Mutating a minibinder against a Dehalococcoidia homeodomain protein

The target was the homeodomain phBC6A51-type domain-containing protein from a Dehalococcoidia bacterium.

Target sequence: MSENVRLNKTPLSTKQVQALPHLAIGQTLAHTATAINVSEKTLYRWLREPDFKAAYLQLRDLEAEIATAELRGLTLKAATVLSKAMDNPDPNISLRAAQTAVKTGVKADEAAEAKRLTRLLARYVHEDENNHHTSRMVRNQLRKASGPQ

Starting minibinder: SNSVLTKKQYAKVLLGMGELKVDAADRLMKKKKLSKKSKKILIKKLKNIKKRLKKLEKSSKGDFAEDFMKVFAKIDKLIGILKAELDDDDDDDD

Predicted structure:
Amino acid sequence: MSENVRLNKTPLSTKQVQALPHLAIGQTLAHTATAINVSEKTLYRWLREPDFKAAYLQLRDLEAEIATAELRGLTLKAATVLSKAMDNPDPNISLRAAQTAVKTGVKADEAAEAKRLTRLLARYVHEDENNHHTSRMVRNQLRKASGPQ
Amino acid sequence: SNSVLTKKQYAKVLLGMGELKVDAADRLMKKKKLSKKSKKILIKKLKNIKKRLKKLEKSSKGDFAEDFMKVFAKIDKLIGILKAELDDDDDDDD
Repeated sequence: MSENVRLNKTPLSTKQVQALPHLAIGQTLAHTATAINVSEKTLYRWLREPDFKAAYLQLRDLEAEIATAELRGLTLKAATVLSKAMDNPDPNISLRAAQTAVKTGVKADEAAEAKRLTRLLARYVHEDENNHHTSRMVRNQLRKASGPQ
Repeated sequence: SNSVLTKKQYAKVLLGMGELKVDAADRLMKKKKLSKKSKKILIKKLKNIKKRLKKLEKSSKGDFAEDFMKVFAKIDKLIGILKAELDDDDDDDD
């Protein structure tokens, strides 16, 4: 059993907790800032803080899991309808269902491989994007703080 | 897990996410005339949100009871409006 030590000694503030739902569902920083009455600069700072960023990422991953589960449920329902149609005694219906199942199976295999590869690349790109995004955010923050230009 | 959120804070955040999605659906319905297909999809999404929030309510052991009651009432209201509009759309097709 791995030791799970909370490195933060300060729980998230009330304002930080209020921001998380907005950010997790994909609202912009501008909208979120207005909704909870903080500056966008404050939200940028929080997203660089390890504890807040970790909470945000956890919730974002949860949203992605929900979306995937909904898609999987729809796929299972479609497969069930096709399976039933393939057993239909009318050969026009059963043959078309069989043809659809074959075409869908080929596309599903290609889509599954593409999705697996996309998921692998997204995991790899996500690590690079976090570093790149963080550098871009810092670079943009420095540019804005540098007056007059 | 090892999140910086307590169990109660986590539940409040998840409830808030659901509330914001319901509010977004409400705004969409007021701003745009939705197609028949879009209304059916939105009903399904609202039902899925309610299902997830009902599960959250059970695990929350009474926390945020008034907030849950309010969001469920709002979901049911929006679904009712969408279903009534679908009946009107069917009459227009007749």

All structures were modeled, so every effect on binding is an estimate that no experiment has tested.

The first design made S3D, V4D, Y10T and K21H. In the binder's first helix, Ser3 had grazed target Arg6, Val4 had touched Leu12, Asp51 and Ala55, Tyr10 had met Leu59, and Lys21 had paired with Glu63. Predicted binding was improved, and this became the working design. The binder shifted: Asp4 made no steady contact, Thr10 reached target Val5 and Leu7, and His21 hydrogen-bonded to Glu63. A smaller residue 10 may have accommodated the target's N-terminal loop, though no mutation was tested alone.

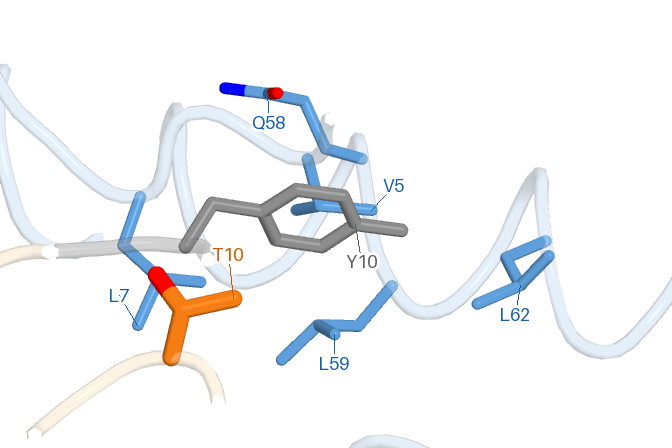
Y10T near target Val5, Leu7 and Leu59, with the old side chain gray, the new one orange and the target blue. Dashes in these pictures mark polar contacts in a single prediction; some don't hold up in repeat predictions, and the text doesn't count them.

Next came L14H, L28F and R52K. Binder Leu14 had skimmed target Leu59 and Leu62, Leu28 had rested on Leu120, Leu121 and Tyr124, and Arg52 had met Ile66 and Glu70. The set was predicted to be strongly deleterious and was dropped. His14 stayed marginal, Lys52 turned to target Glu3, and Phe28 lost the hydrophobic patch, perhaps fitting it less well than leucine.

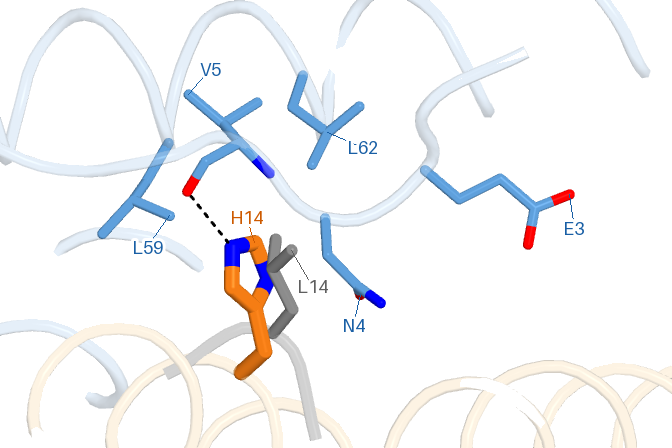
L14H beside target Glu3, Leu59 and Leu62.

T10A, K37N and R52I replaced the binder's contacts with target Val5 and Leu7, with Asp109 and Glu113, and with Ile66 and Glu70, respectively. They were predicted to destabilize the complex and were not kept. Ala10 still touched the loop, but Asn37 and Ile52 disengaged. Removing positive charges opposite acidic target residues probably hurt.

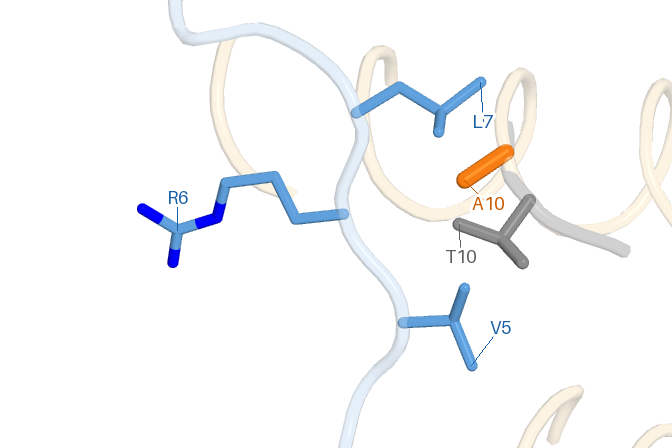
T10A with target Val5, Arg6 and Leu7.

V13L, G16Q and R27L followed. Binder Val13 had nestled among target Leu7, Val17, Leu20, Pro21 and Leu59, Gly16 had brushed Pro21, and Arg27 had hydrogen-bonded to the Tyr124 backbone. Predicted binding fell sharply, and the design was discarded. No reliable complex emerged, so crowding around Pro21 is only a guess.

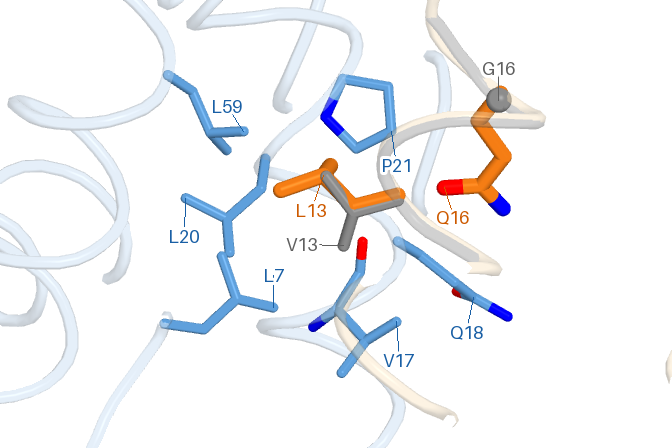
V13L and G16Q overlaid on the earlier pose, near target Val17, Leu20 and Pro21.

Another design combined K12Q, I41E and K45R. Binder Lys12 had touched target Val17; in the second helix, Ile41 had met Glu113 and Leu117, and Lys45 had paired with Glu70. These mutations were predicted to stabilize the complex and entered the working design. Gln12 kept its contact, and Glu41 lay against target Ala114 and Leu117. Arg45 retained the salt bridge and added hydrogen bonds to Thr118 and the Ala114 backbone. Arginine's branched, donor-rich tip plausibly helped by linking two target helices, although its contribution was not isolated.

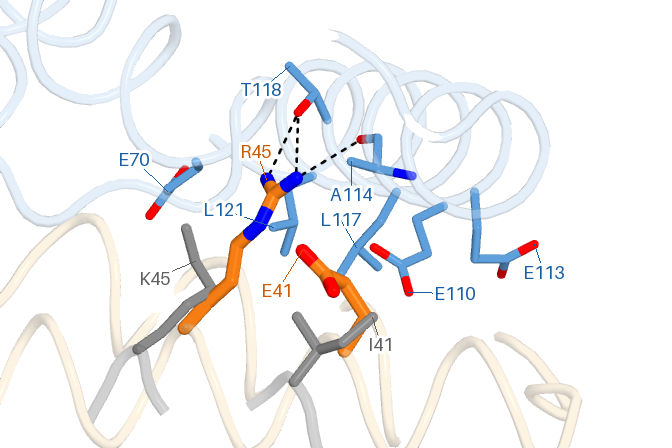
K45R and I41E with target Glu70, Ala114, Leu117 and Thr118.

Then came Q9E, L28I and K44Q. Binder Gln9 had hydrogen-bonded to target Asn8 and the Leu12 backbone, Leu28 had covered the Leu120 patch, and Lys44 had grazed Gly73. Predicted binding was greatly reduced, so the working design stood. In a different pose, only Glu9 of the three held a contact, with target Val17. Glutamate lacks glutamine's donor group, which may explain the lost hydrogen bonds.

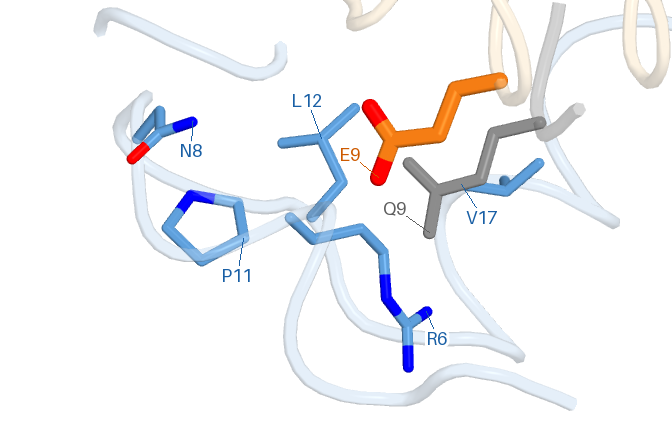
Q9E near target Asn8, Leu12 and Val17.

G16A, K37A, E41I and E66D were tried together. Binder Gly16 had been near target Pro21, Lys37 on Glu113, and Glu41 on Ala114 and Leu117; Glu66 had no steady partner. The combination was predicted to be deleterious and was set aside. Ala16 and Ile41 made contact, but Ala37 did not, and binder Ser38 lost its backbone hydrogen bond to target Glu113. Extra nonpolar contact apparently did not offset the polar losses.

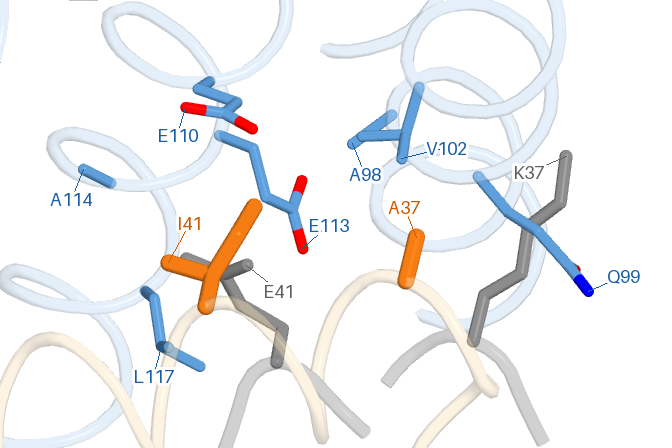
E41I and K37A near target Glu113, Ala114 and Leu117.

The next design carried V13I, L20E, A24S and D67E. Binder Val13 had filled its hydrophobic pocket, Leu20 had lain on target Pro21, His22 and Ile25, Ala24 had touched Val125, and Asp67 had been free. Modeled binding dropped steeply, and nothing was retained. Ile13 kept valine's partners, while Glu20 exchanged target Pro21 for a hydrogen bond to Gln27, and Ser24 disengaged. Polar groups probably suited these nonpolar sites poorly.

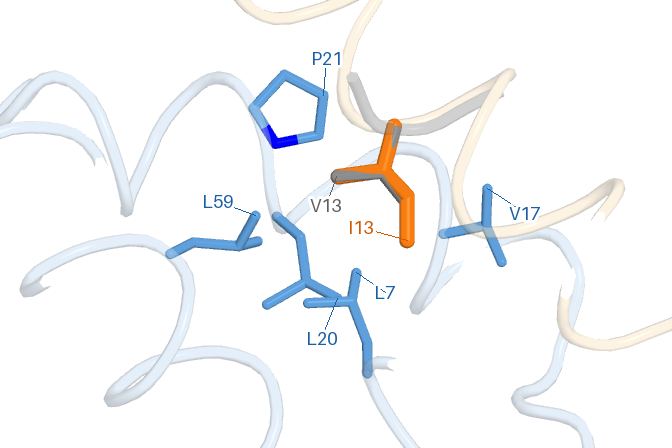
V13I among target Leu7, Val17, Leu20, Pro21 and Leu59.

With T6V, K7V and K55T, the binder gave up a threonine against target Asn8, Thr10 and Pro11, a lysine beside the like-charged Arg6, and a lysine skimming Glu3. Predicted binding was reduced, and the design was dropped. Both valines touched the loop and Thr55 touched nothing steadily, but binder Gln9 lost its hydrogen bond to target Asn8. Relieving the charge repulsion was seemingly not enough.

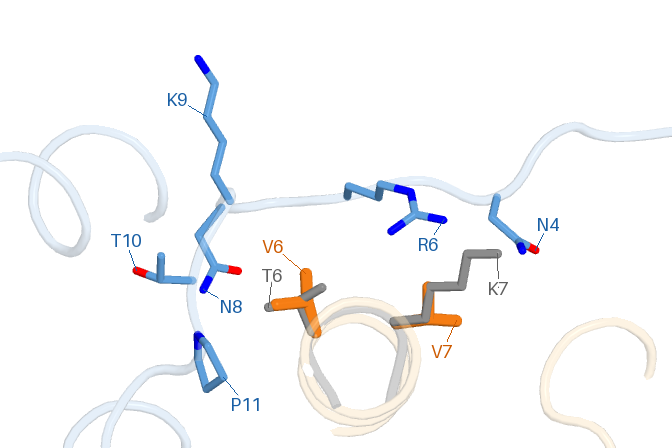
T6V and K7V along target Arg6, Asn8, Thr10 and Pro11.

E19K, K37Q, E41Q and R52N came next. Binder Glu19 had been free, while Lys37, Glu41 and Arg52 had touched target Glu113, Leu117 and Ile66, respectively. They were predicted to destabilize the complex and were left behind. The pose shifted, and none of the new residues held the target, suggesting that these neutral amides anchored the second helix less well.

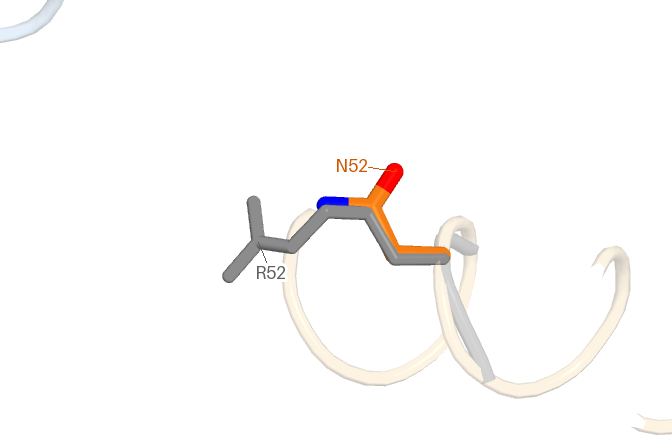
R52N with the old binder overlaid on the new pose, and no target residue close enough to draw.

H21K, R45L and F72L altered the binder's hydrogen bond to target Glu63, its network around Glu70 and Thr118, and a third-helix residue outside the interface. The predicted effect was deleterious, leaving the working design in place. Lys21 formed a salt bridge with target Glu63, but Leu45 only brushed Leu121. Its inability to make arginine's polar bonds was the likeliest cause.

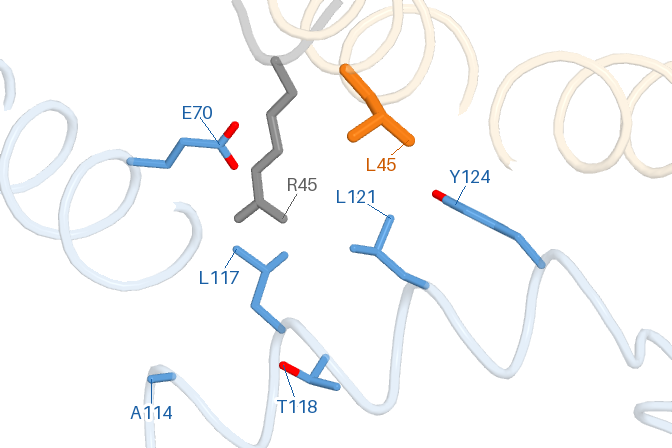
R45L near target Glu70, Thr118 and Leu121.

Another design made D3N, L20T, K31E and E66D. Binder Asp3 had by now formed a salt bridge with target Arg6, Lys31 had one with Glu129, Leu20 had covered Pro21 and Ile25, and Glu66 had been free. Predicted binding was severely reduced, and the set was rejected. The binder could not be placed reliably; removing charge pairs and shrinking a hydrophobic contact could each have contributed.

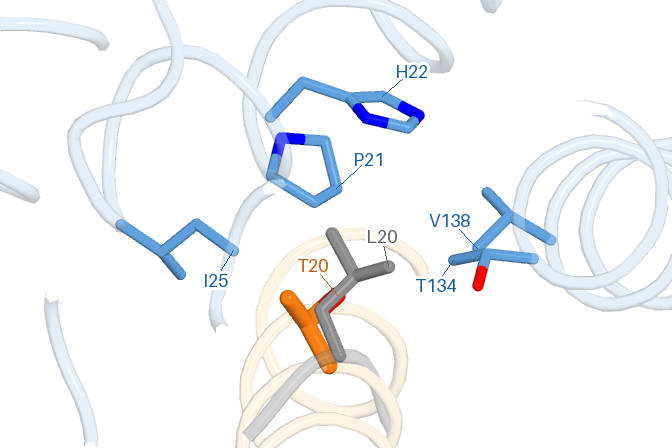
L20T overlaid on the earlier pose, beside target Pro21, His22 and Ile25.

Q9M, K37R, R45Y and K70Y followed. Binder Gln9 had bonded to target Asn8, Lys37 had touched Glu113, Arg45 had bridged Glu70 and Thr118, and Lys70 had no steady partner. These were predicted to destabilize the complex greatly and were not adopted. The pose was uncertain, but methionine and tyrosine probably could not reproduce the polar bonds they replaced.

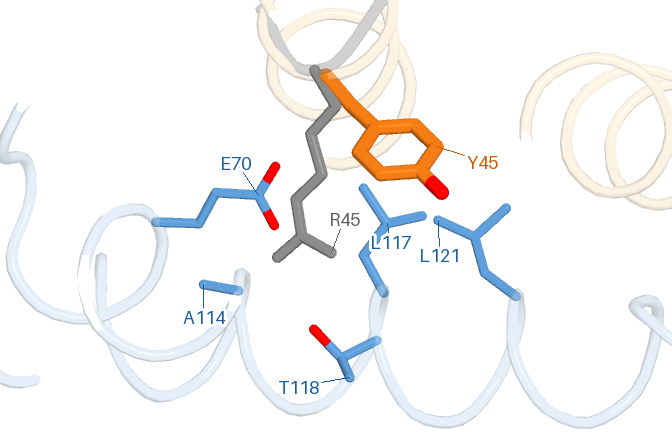
R45Y overlaid on the earlier pose, near target Glu70, Ala114 and Thr118.

In T6Y, K7Q, Q9M and L20T, the first three binder positions had lined the target loop from Arg6 to Leu12, and Leu20 had rested on Pro21 and Ile25. The prediction was strongly deleterious, and the design was discarded. No dependable pose remained to explain it, though a bulky tyrosine and the loss of glutamine's hydrogen bonds might have disturbed the fit.

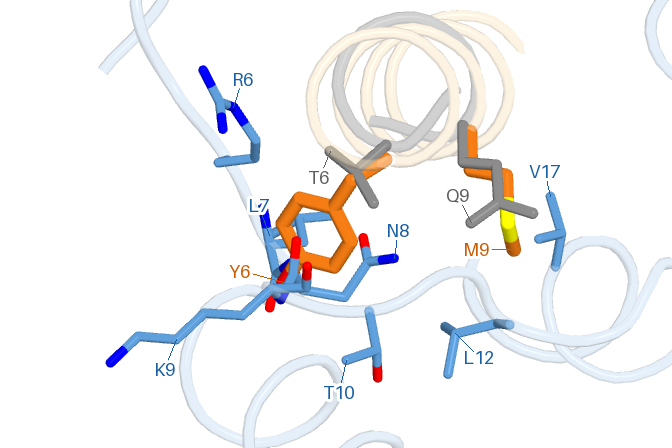
T6Y and Q9M overlaid on the earlier pose, near target Asn8, Thr10 and Leu12.

Then came D3E, L14G, E19K and R45Y. Binder Asp3 had paired with target Arg6, Leu14 had grazed Leu59 and Leu62, Glu19 had been free, and Arg45 had paired with Glu70. Predicted binding was much reduced, and none was kept. Again the placement was unreliable. Besides the loss of arginine, glycine may have loosened the binder's first helix.

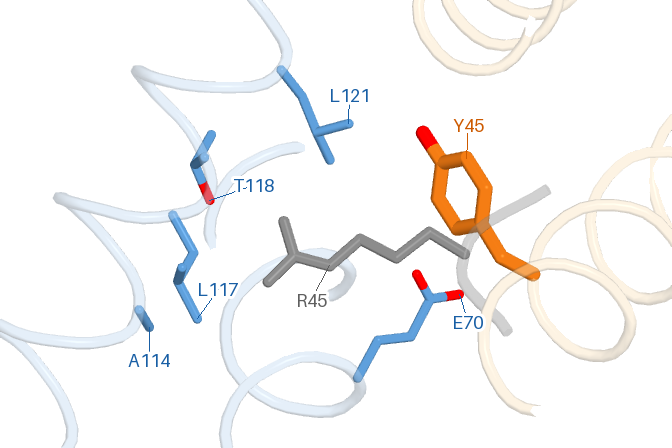
R45Y with target Glu70, Leu117 and Thr118.

L20E, L28G and K32E changed the binder leucines on the target's Pro21 and Leu120 patches, plus a loop lysine skimming Tyr124. They were predicted to be highly deleterious and were dropped. The binder sat differently, with all three positions disengaged, as might be expected after removing hydrophobic anchors.

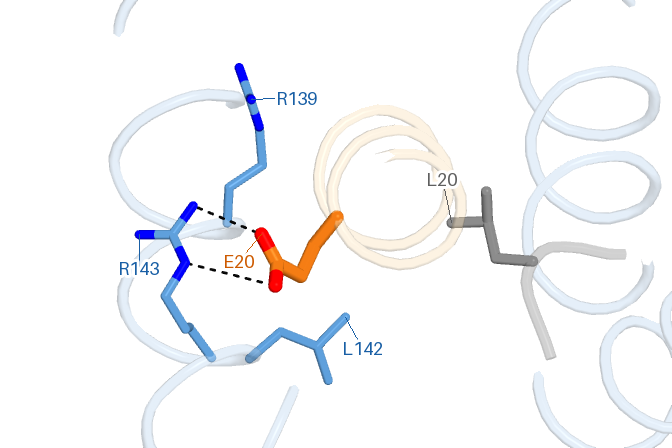
L20E with the old binder overlaid on the new pose, near target Arg139, Leu142 and Arg143.

K8I, E19M and A25I involved binder residues that had made no steady contact, apart from Ala25 brushing target Leu121. Predicted binding was reduced, so the working design stayed. Ile25 settled on target Leu121, while Met19 reached Met137 and Ile8 grazed Ala145. However, binder Val13 lost target Val17 and Arg27 lost its bond to Val125, so the new contacts may have come at the expense of established ones.

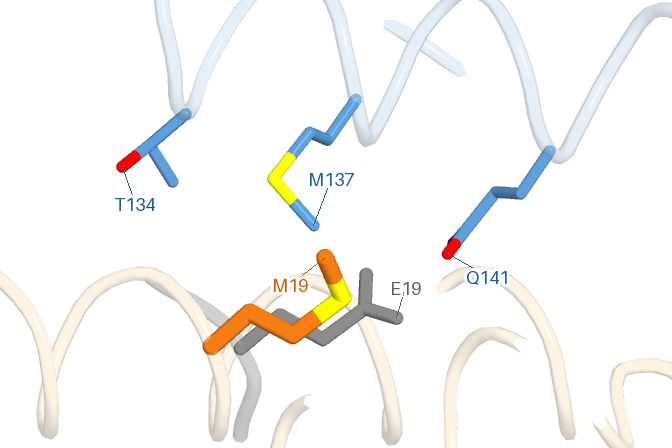
E19M near target Thr134, Met137 and Gln141.

D3W, A24M, L28M and E41V replaced binder residues that had met target Arg6, Val125, the Leu120 patch and Leu117, respectively. The complex was predicted to be greatly destabilized, and the design was set aside. In a shifted pose, Trp3 lay on target Gln58 and Leu59, Met24 only skimmed Ile25, and Met28 and Val41 disengaged. Tryptophan's new contacts apparently could not make up for those losses.

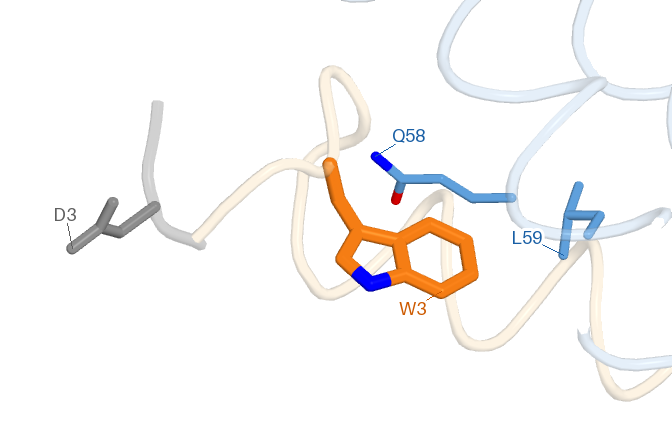
D3W with the old binder overlaid on the new pose, beside target Gln58 and Leu59.

The best design overall carried S3D, V4D, Y10T, K12Q, K21H, I41E and K45R. Its predicted binding was far better than at the start, and its interface was modeled with confidence.

Final sequence: SNDDLTKKQTAQVLLGMGELHVDAADRLMKKKKLSKKSKKELIKRLKNIKKRLKKLEKSSKGDFAEDFMKVFAKIDKLIGILKAELDDDDDDDD

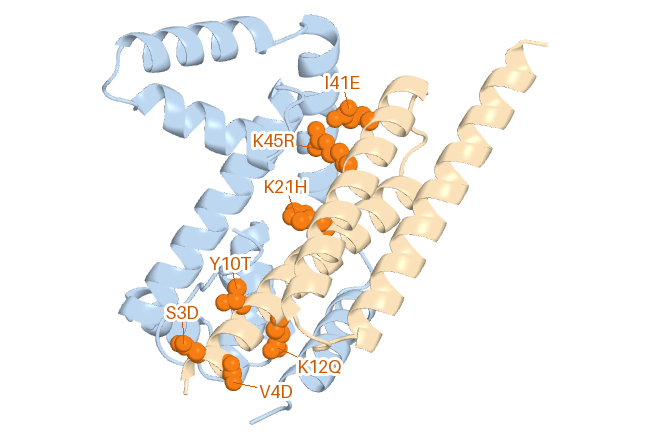
The final complex, with the target pale blue, the binder pale orange and the mutated side chains as orange spheres.

Because mutations came in groups, the lessons for individual positions remain inferences. The predictions favored a nonpolar stripe on the binder's first helix: Val13, Met17 and Leu20 around target Pro21, and Ala24 and Leu28 against the stretch from Leu120 to Val125. Along the target's N-terminal loop they favored polar residues, with binder Asp3 opposite Arg6 and Thr6, Gln9 and Thr10 following the chain. Binder His21, Arg27 and Lys31 supplied polar partners for target Glu63, the Tyr124 backbone and Glu129.

On the second helix, the predictions favored long charged side chains at 37, 41 and 52, and notably Arg45 between target Glu70 and Thr118. They argued against polar residues at binder positions 20 and 24, replacing Leu28 even with another hydrophobic residue, and giving up the hydrogen bonds of Gln9 or Arg45 for more nonpolar surface.